Mutating a minibinder against a Stage 0 sporulation protein A homolog

The target is the Stage 0 sporulation protein A homolog from an Oscillospiraceae bacterium.

Target sequence: MMKFLLIDDSAFSRKISANYIRKYFPDASIEFASDGEMGIQKFDQTHPDYVIADLLMPKVSGKDMISILKKKNFHNIIVLSADVQKGIRQEIEAMGITAFINKPLSDETMQVLYAKIKGTRYEAAK

Starting binder sequence: QEELRESFKRILKILERLYDKNPDRESKKELRSIIRYIYNILDDESFRKSNSPEEQEEIIEIAEEFIEEFLSQ

This is the structural model for those sequences.
Amino acid sequence: MMKFLLIDDSAFSRKISANYIRKYFPDASIEFASDGEMGIQKFDQTHPDYVIADLLMPKVSGKDMISILKKKNFHNIIVLSADVQKGIRQEIEAMGITAFINKPLSDETMQVLYAKIKGTRYEAAK
Amino acid sequence: QEELRESFKRILKILERLYDKNPDRESKKELRSIIRYIYNILDDESFRKSNSPEEQEEIIEIAEEFIEEFLSQ
Repeated sequence: MMKFLLIDDSAFSRKISANYIRKYFPDASIEFASDGEMGIQKFDQTHPDYVIADLLMPKVSGKDMISILKKKNFHNIIVLSADVQKGIRQEIEAMGITAFINKPLSDETMQVLYAKIKGTRYEAAK
Repeated sequence: QEELRESFKRILKILERLYDKNPDRESKKELRSIIRYIYNILDDESFRKSNSPEEQEEIIEIAEEFIEEFLSQ
């Protein structure tokens, strides 16, 4: 059973994201955090398979989150961003994440995410 | 669909009024986030093409629930 940790400071955005995650991963459990600080605490407590984090969060940014999780030898990180600035996307992707996905989410973006998660698990099993 | 687009426009007007009247900084922050999300739906042709009417109806329902919560406070 797959476990996601969803970190987003908007209750509205979290609700929509959770609905899409449940649609594509119906057997998965979802843990929630409203900021990056709570996200780190939940990560340590629940040991998720994937972290889905908003790039622009107060206190601990999505970029800071990636650095912290990588120090914990965790790389299953999905970044969500409403900001499409080209340099930021390239920088974040270079840090070694699973996916960078533009908000708002849709069936189309979720199909891409599903394929990346499925492809990563397939390659790891080889 | 044109009916769904009008629903988003109506929701947006309500959210903007709630934003203007709300003195609480945290509530304004959440309202701004919802407003921006709906603006992206209305102005992003690529997003509209990738979101089915069913997806759009679900987003509308969620937004209406949040409006109800703000109005009940």

All structures and binding outcomes described here are computed predictions, not measurements.

The first step combines Ile41Val and Glu55Thr, and the pair is predicted to bind more tightly. Position 41, in the binder's second helix, makes no lasting target contact with either side chain. Glu55, in the third helix, hydrogen bonds to target Tyr20 but holds its negative charge near target Asp107. Thr55 still packs against both and hydrogen bonds to target Lys23 and Asp107, while the binder's loop residue Ser50 gains backbone hydrogen bonds to target Asp107 and Glu108. Relief of charge repulsion is a plausible reason, although neither mutation is tested alone. Both are carried forward.

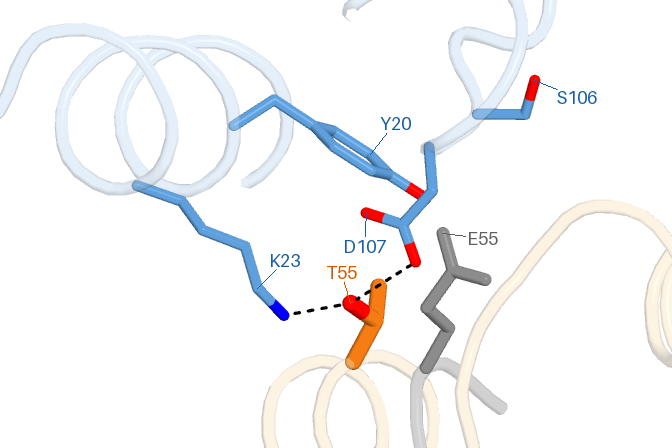
Glu55Thr near target Tyr20, Lys23, Ser106 and Asp107, with the old side chain in gray, the new one in orange and target residues in blue. Dashes in these pictures mark polar contacts in a single prediction; the text goes by what most predictions agree on, which may be fewer bonds.

Next comes Glu58Leu, in the third helix, which the calculation disfavors. Glutamate forms a hydrogen bond with target Asn19 and a salt bridge with target Lys23, whereas leucine only rests against Asn19. A bulky hydrophobic group may be a poor neighbor for these polar residues. The mutation is dropped.

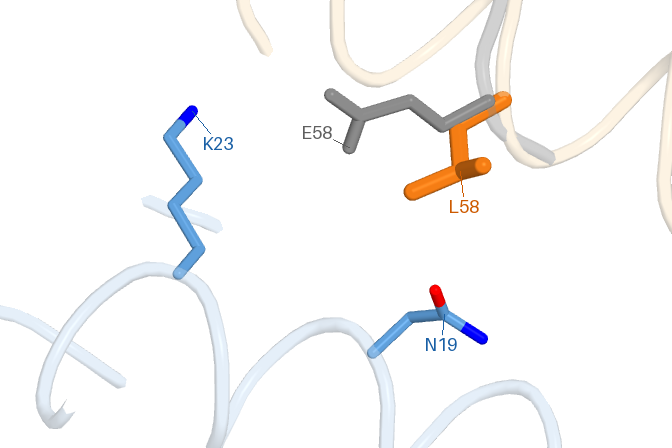
Glu58Leu beside target Asn19 and Lys23.

With Glu30Thr and Asn51Ile, predicted binding is much weaker. In the second helix, Glu30 hydrogen bonds to target Ser10 and the backbone of Phe12, but the shorter threonine has no steady partner. In the loop, Asn51 hydrogen bonds to target Tyr20 and the backbone of Asp107. Isoleucine cannot do this and leans on target Pro104, and the backbone bond from binder Ser50 to target Glu108 also disappears. Either mutation could be responsible, and neither is kept.

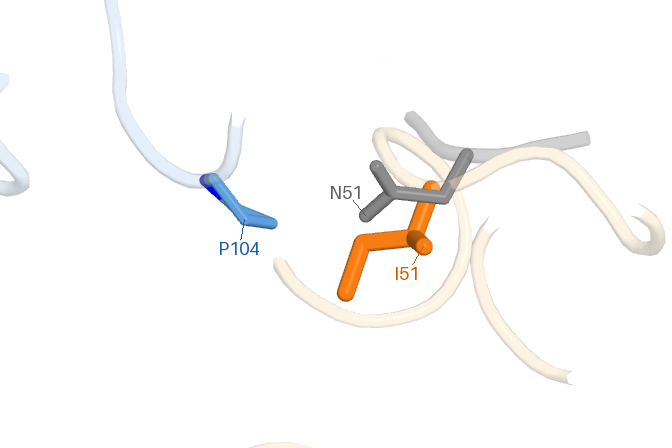
Asn51Ile near target Pro104, with the old binder laid onto the new pose.

Glu30Trp together with Ile59Phe is strongly disfavored by the calculation. Before the change, Glu30 makes its hydrogen bonds and Ile59, in the third helix, packs against target Ile16. Afterward the binder has no reliable placement, so no new contacts can be read. The large rings may crowd the interface, but that is conjecture. The pair is discarded.

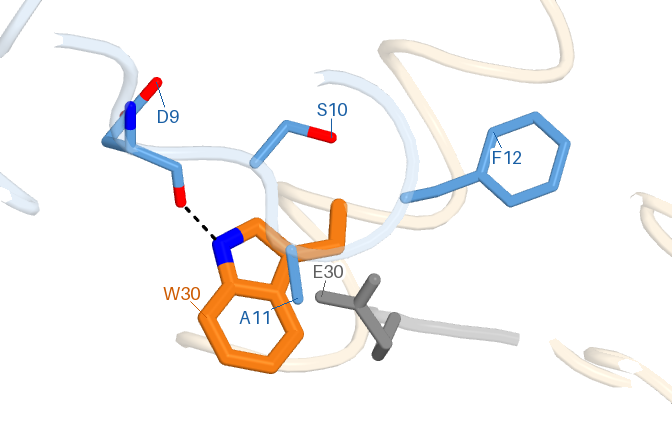
Glu30Trp with target Asp9, Ser10, Ala11 and Phe12.

Asn51Tyr, on its own, is predicted to bind far more weakly. Tyrosine lies against target Pro104 and Ser106 and hydrogen bonds to the backbone of Leu105, but it gives up asparagine's bonds to Tyr20 and Asp107. The neighbors suffer too: binder Ser50 loses its backbone bond to target Glu108, and Ser52 loses its own to target Asp107. The compact asparagine appears to position the whole loop, which new contacts from a larger residue do not make up for. Asn51 stays.

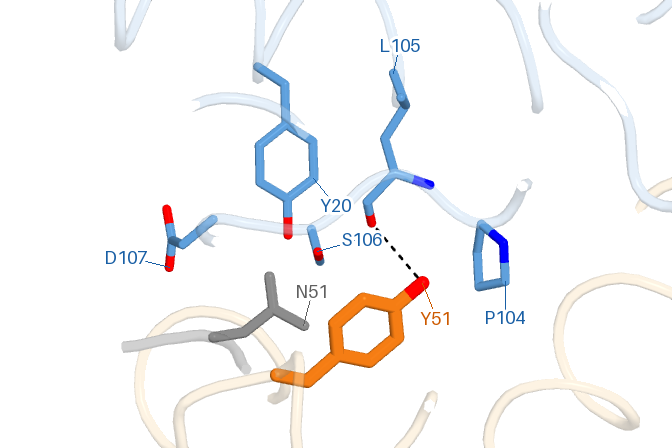
Asn51Tyr among target Tyr20, Pro104, Leu105, Ser106 and Asp107.

The next step pairs Ser52Met with Phe66His, and the calculation disfavors it heavily. Ser52 bonds to target Asp107 through both backbone and side chain, while Phe66, in the third helix, covers target Ala11, Phe12 and Lys15. Methionine lacks the hydroxyl, and histidine is smaller and more polar than phenylalanine. Both changes could matter, but the variant's position on the target is too uncertain to tell. Neither is retained.

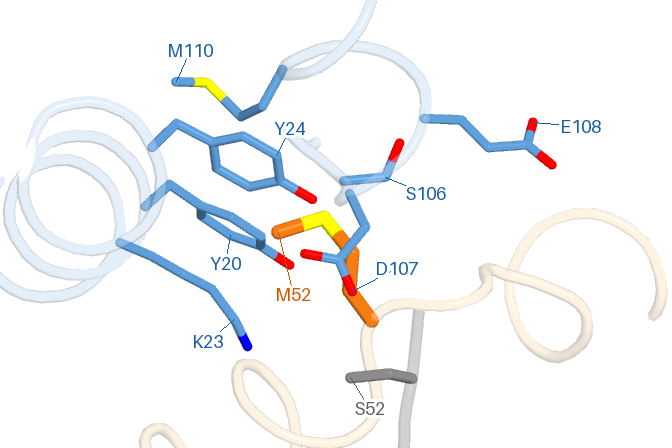
Ser52Met near target Tyr20, Lys23, Ser106, Asp107 and Glu108, with the variant laid onto the earlier design's pose.

Tyr37His plus Phe66Tyr gives much weaker predicted binding. Position 37, in the second helix, touches target Phe12 with either ring. Tyr66 keeps target Phe12 and Lys15 but loses Ala11, and the salt bridges from binder Glu58 to target Lys23 and binder Glu65 to target Lys15 break. The hydrophobic patch around Phe12 may tolerate more polar rings poorly, though the two effects cannot be separated. The best design so far stands.

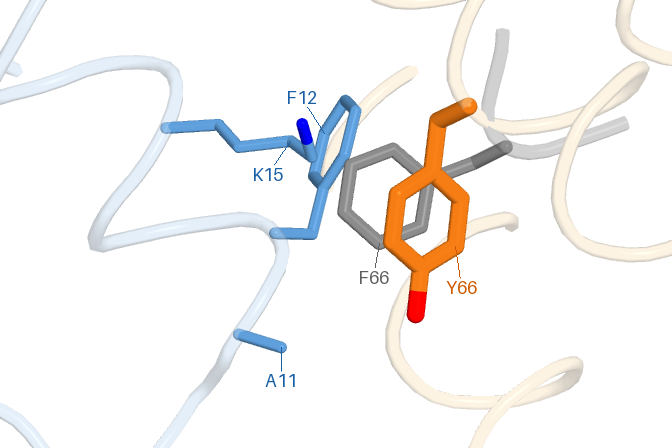
Phe66Tyr against target Ala11, Phe12 and Lys15.

For Tyr37Glu with Ile62Leu, the prediction is far weaker binding. Glu37 hydrogen bonds to target Ser10 but brings a charge against Phe12. Ile62, in the third helix, spans target Phe12, Lys15, Ile16 and Asn19, whereas the differently branched leucine reaches only the last two. The binder shifts, with Ile38 and Val41 now meeting target Phe12 and Ile34 leaving it. A disturbed fit around that ring is the likely cost, and both mutations are set aside.

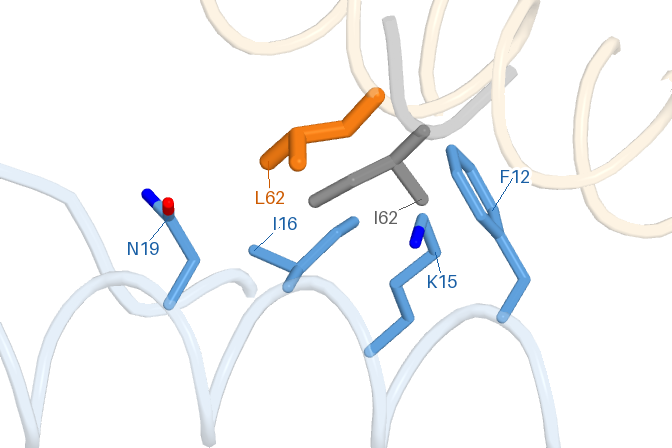
Ile62Leu with target Phe12, Lys15, Ile16 and Asn19.

Ser50Lys, in the binder's loop, is favored by the calculation. Both serine and lysine make backbone hydrogen bonds to target Asp107 and Glu108 and pack against Glu108, and the only difference elsewhere is that binder Glu30 loses its bond to the backbone of target Phe12. The contacts therefore do not explain the gain. A positive charge near acidic target residues may help, although no salt bridge appears. Lys50 joins Val41 and Thr55 in the best design so far.

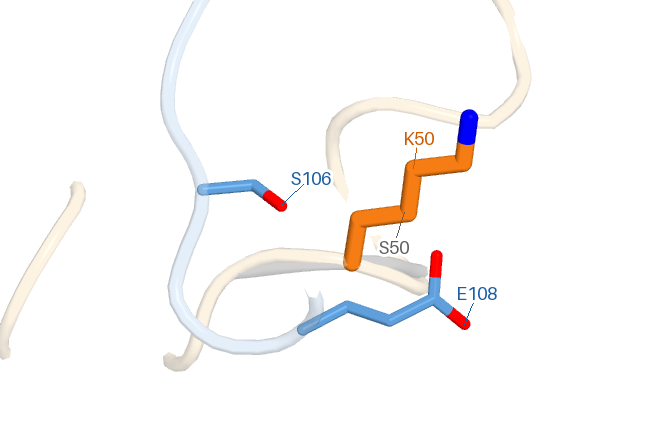
Ser50Lys beside target Ser106 and Glu108.

Glu6Arg leaves predicted binding essentially unchanged. Neither side chain at this position in the first helix engages the target, which probably explains why even a charge reversal matters so little. It is not adopted.

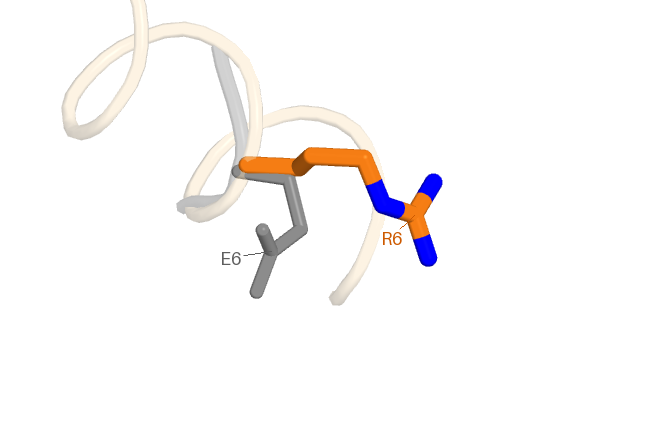
Glu6Arg, with no target residue close enough to be drawn.

The calculation is indifferent to Ser52Thr. Threonine keeps a hydroxyl and reproduces serine's backbone and side-chain bonds to target Asp107, so the extra methyl group seems to be tolerated without adding anything. Serine remains.

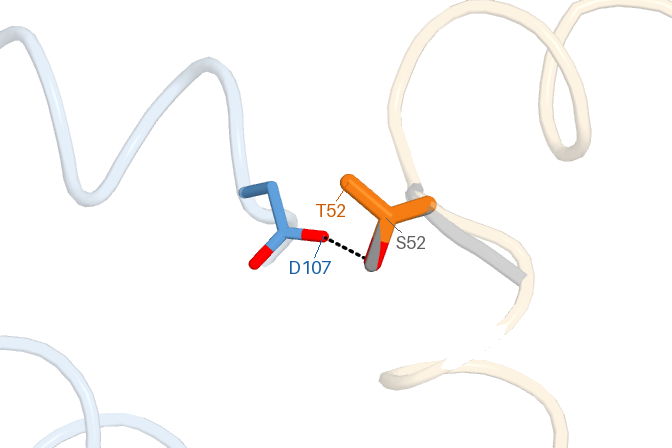
Ser52Thr next to target Asp107.

When Ser52Thr is combined with Ala63Leu, the design is predicted to bind more weakly. Thr52 preserves the bonds to target Asp107. In the third helix, Ala63 only grazes target Phe12, while leucine packs against it, and binder Ser33 loses its hydrogen bond to target Ser10. Since Ser52Thr alone is neutral, the leucine is the likely cause, perhaps by overfilling the space beside Phe12. The pair is dropped.

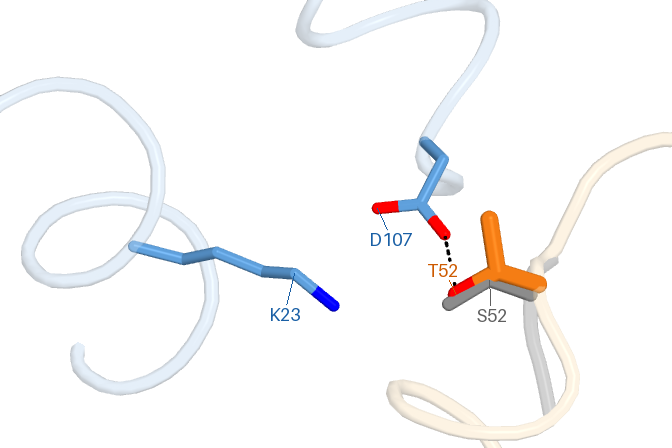
Ser52Thr with target Lys23 and Asp107.

Ile34Met, in the second helix, makes little difference to predicted binding. Methionine takes over isoleucine's packing on target Phe12, suggesting that either hydrophobic chain will serve. Binder Glu30 regains contacts with target Ser10 and Ala11, without evident benefit. Ile34 is kept.

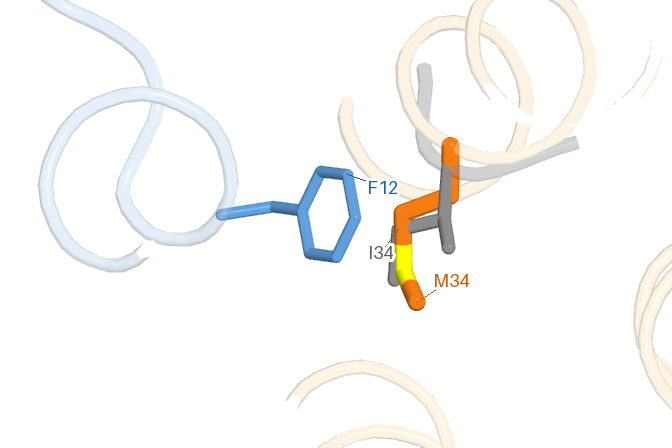
Ile34Met against target Phe12.

Glu45Pro and Glu58Ala together are neutral in the calculation. Loop position 45 has no stable target contact before or after. Ala58 gives up glutamate's bonds to target Asn19 and Lys23 and scarcely reaches Asn19, while binder Ser52 picks up a hydrogen bond to Lys23. The bond from binder Ser33 to target Ser10 is lost at no apparent cost. Neither mutation is carried forward.

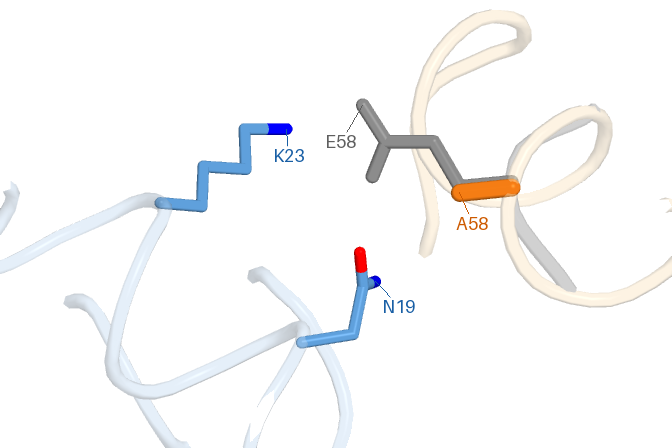
Glu58Ala near target Asn19 and Lys23.

Taken alone, Glu58Ala is predicted to bind about as well as the best design so far. Again the bonds to target Asn19 and Lys23 vanish, and binder Ser52 bonds to Lys23, possibly compensating. Glutamate's contacts thus look dispensable, and the earlier penalty for leucine more likely reflects its hydrophobic bulk than a missing salt bridge. With nothing gained, Glu58 stays.

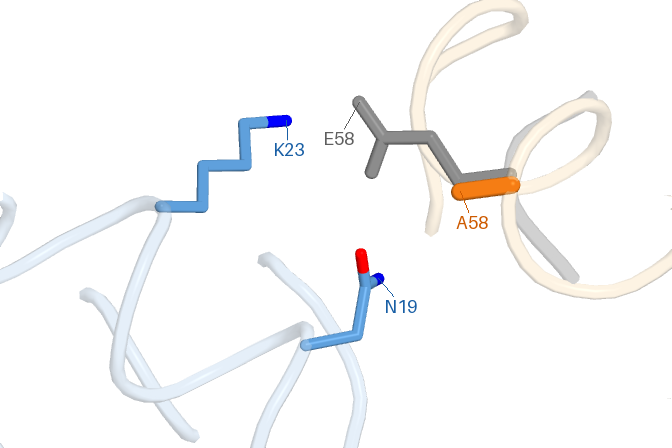
Glu58Ala with target Asn19 and Lys23.

Asp24Asn with Ser52Thr brings no appreciable change in predicted binding. Position 24 lies in a binder loop and has no regular target partner as either residue, and Thr52 once more matches serine's bonds to target Asp107. The pair is not taken up.

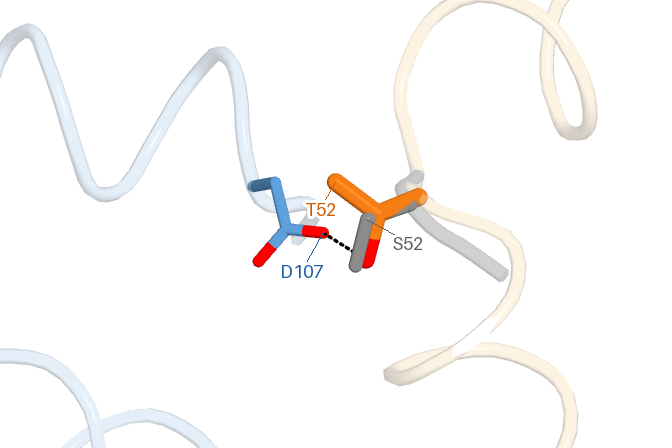
Ser52Thr beside target Asp107.

Thr55Asp is predicted to bind much more weakly. Threonine hydrogen bonds to target Lys23 and Asp107. Aspartate still packs on target Tyr20 and forms a salt bridge with Lys23, but it puts a negative charge close to Asp107. Binder Lys50 and Ser52 lose their backbone bonds to that part of the target, suggesting that repulsion dislodges the loop and outweighs the salt bridge. This fits the first step, where a glutamate was removed from the same position. Thr55 is retained.

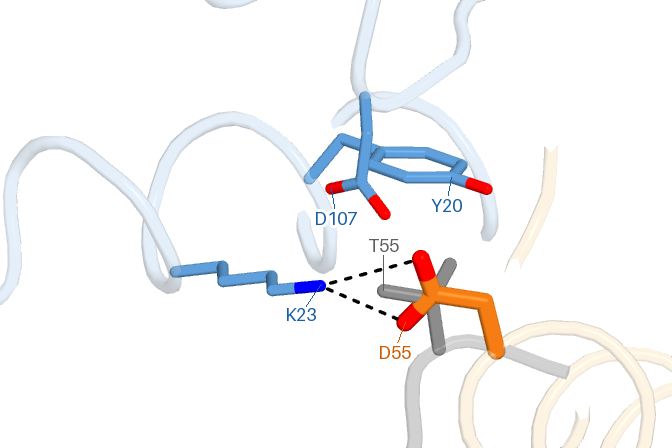
Thr55Asp among target Tyr20, Lys23 and Asp107.

Ile34Met paired with Leu71Ala is neither favored nor disfavored by the calculation. Met34 packs on target Phe12 as isoleucine does, and binder Glu30 again picks up target Ser10 and Ala11. Position 71, near the end of the third helix, makes no persistent target contact either way. Neither mutation is kept.

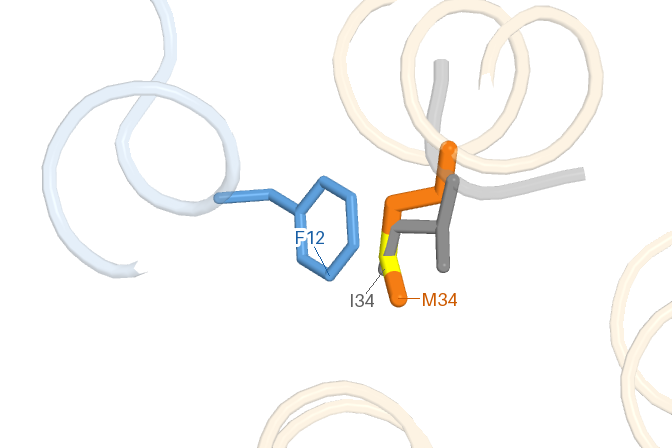
Ile34Met next to target Phe12.

The best design overall carries Ile41Val, Ser50Lys and Glu55Thr. It is predicted to bind far more tightly than the starting binder, and its interface is modelled with confidence.

Final binder sequence: QEELRESFKRILKILERLYDKNPDRESKKELRSIIRYIYNVLDDESFRKKNSPETQEEIIEIAEEFIEEFLSQ

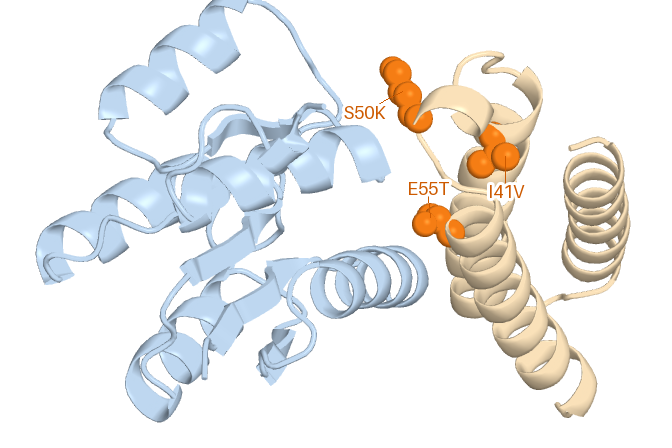
The final complex, with the target in pale blue, the binder in pale orange and side chains that differ from the start as orange spheres.

The predictions favor a binder that serves two regions of this target. The hydrophobic patch around target Phe12 and Ile16 is covered by binder Ile34, Tyr37, Ile59, Ile62 and Phe66. Methionine also works at 34, but position 63 seems best left small. Variants with more polar residues at 37 or 66 fare badly, though these are only tested alongside other mutations.

At target Asp107 and Glu108, the predictions favor a loop held by hydrogen bonds: lysine at binder position 50, asparagine at 51, serine or threonine at 52, and an uncharged threonine at 55 in the adjoining helix. Position 58 accepts glutamate or alanine, and the changes tried at 6, 24, 45 and 71 have little effect. The things to avoid are a negative charge at 55, a bulky replacement for Asn51, leucine at 58 and, probably, crowding around target Phe12.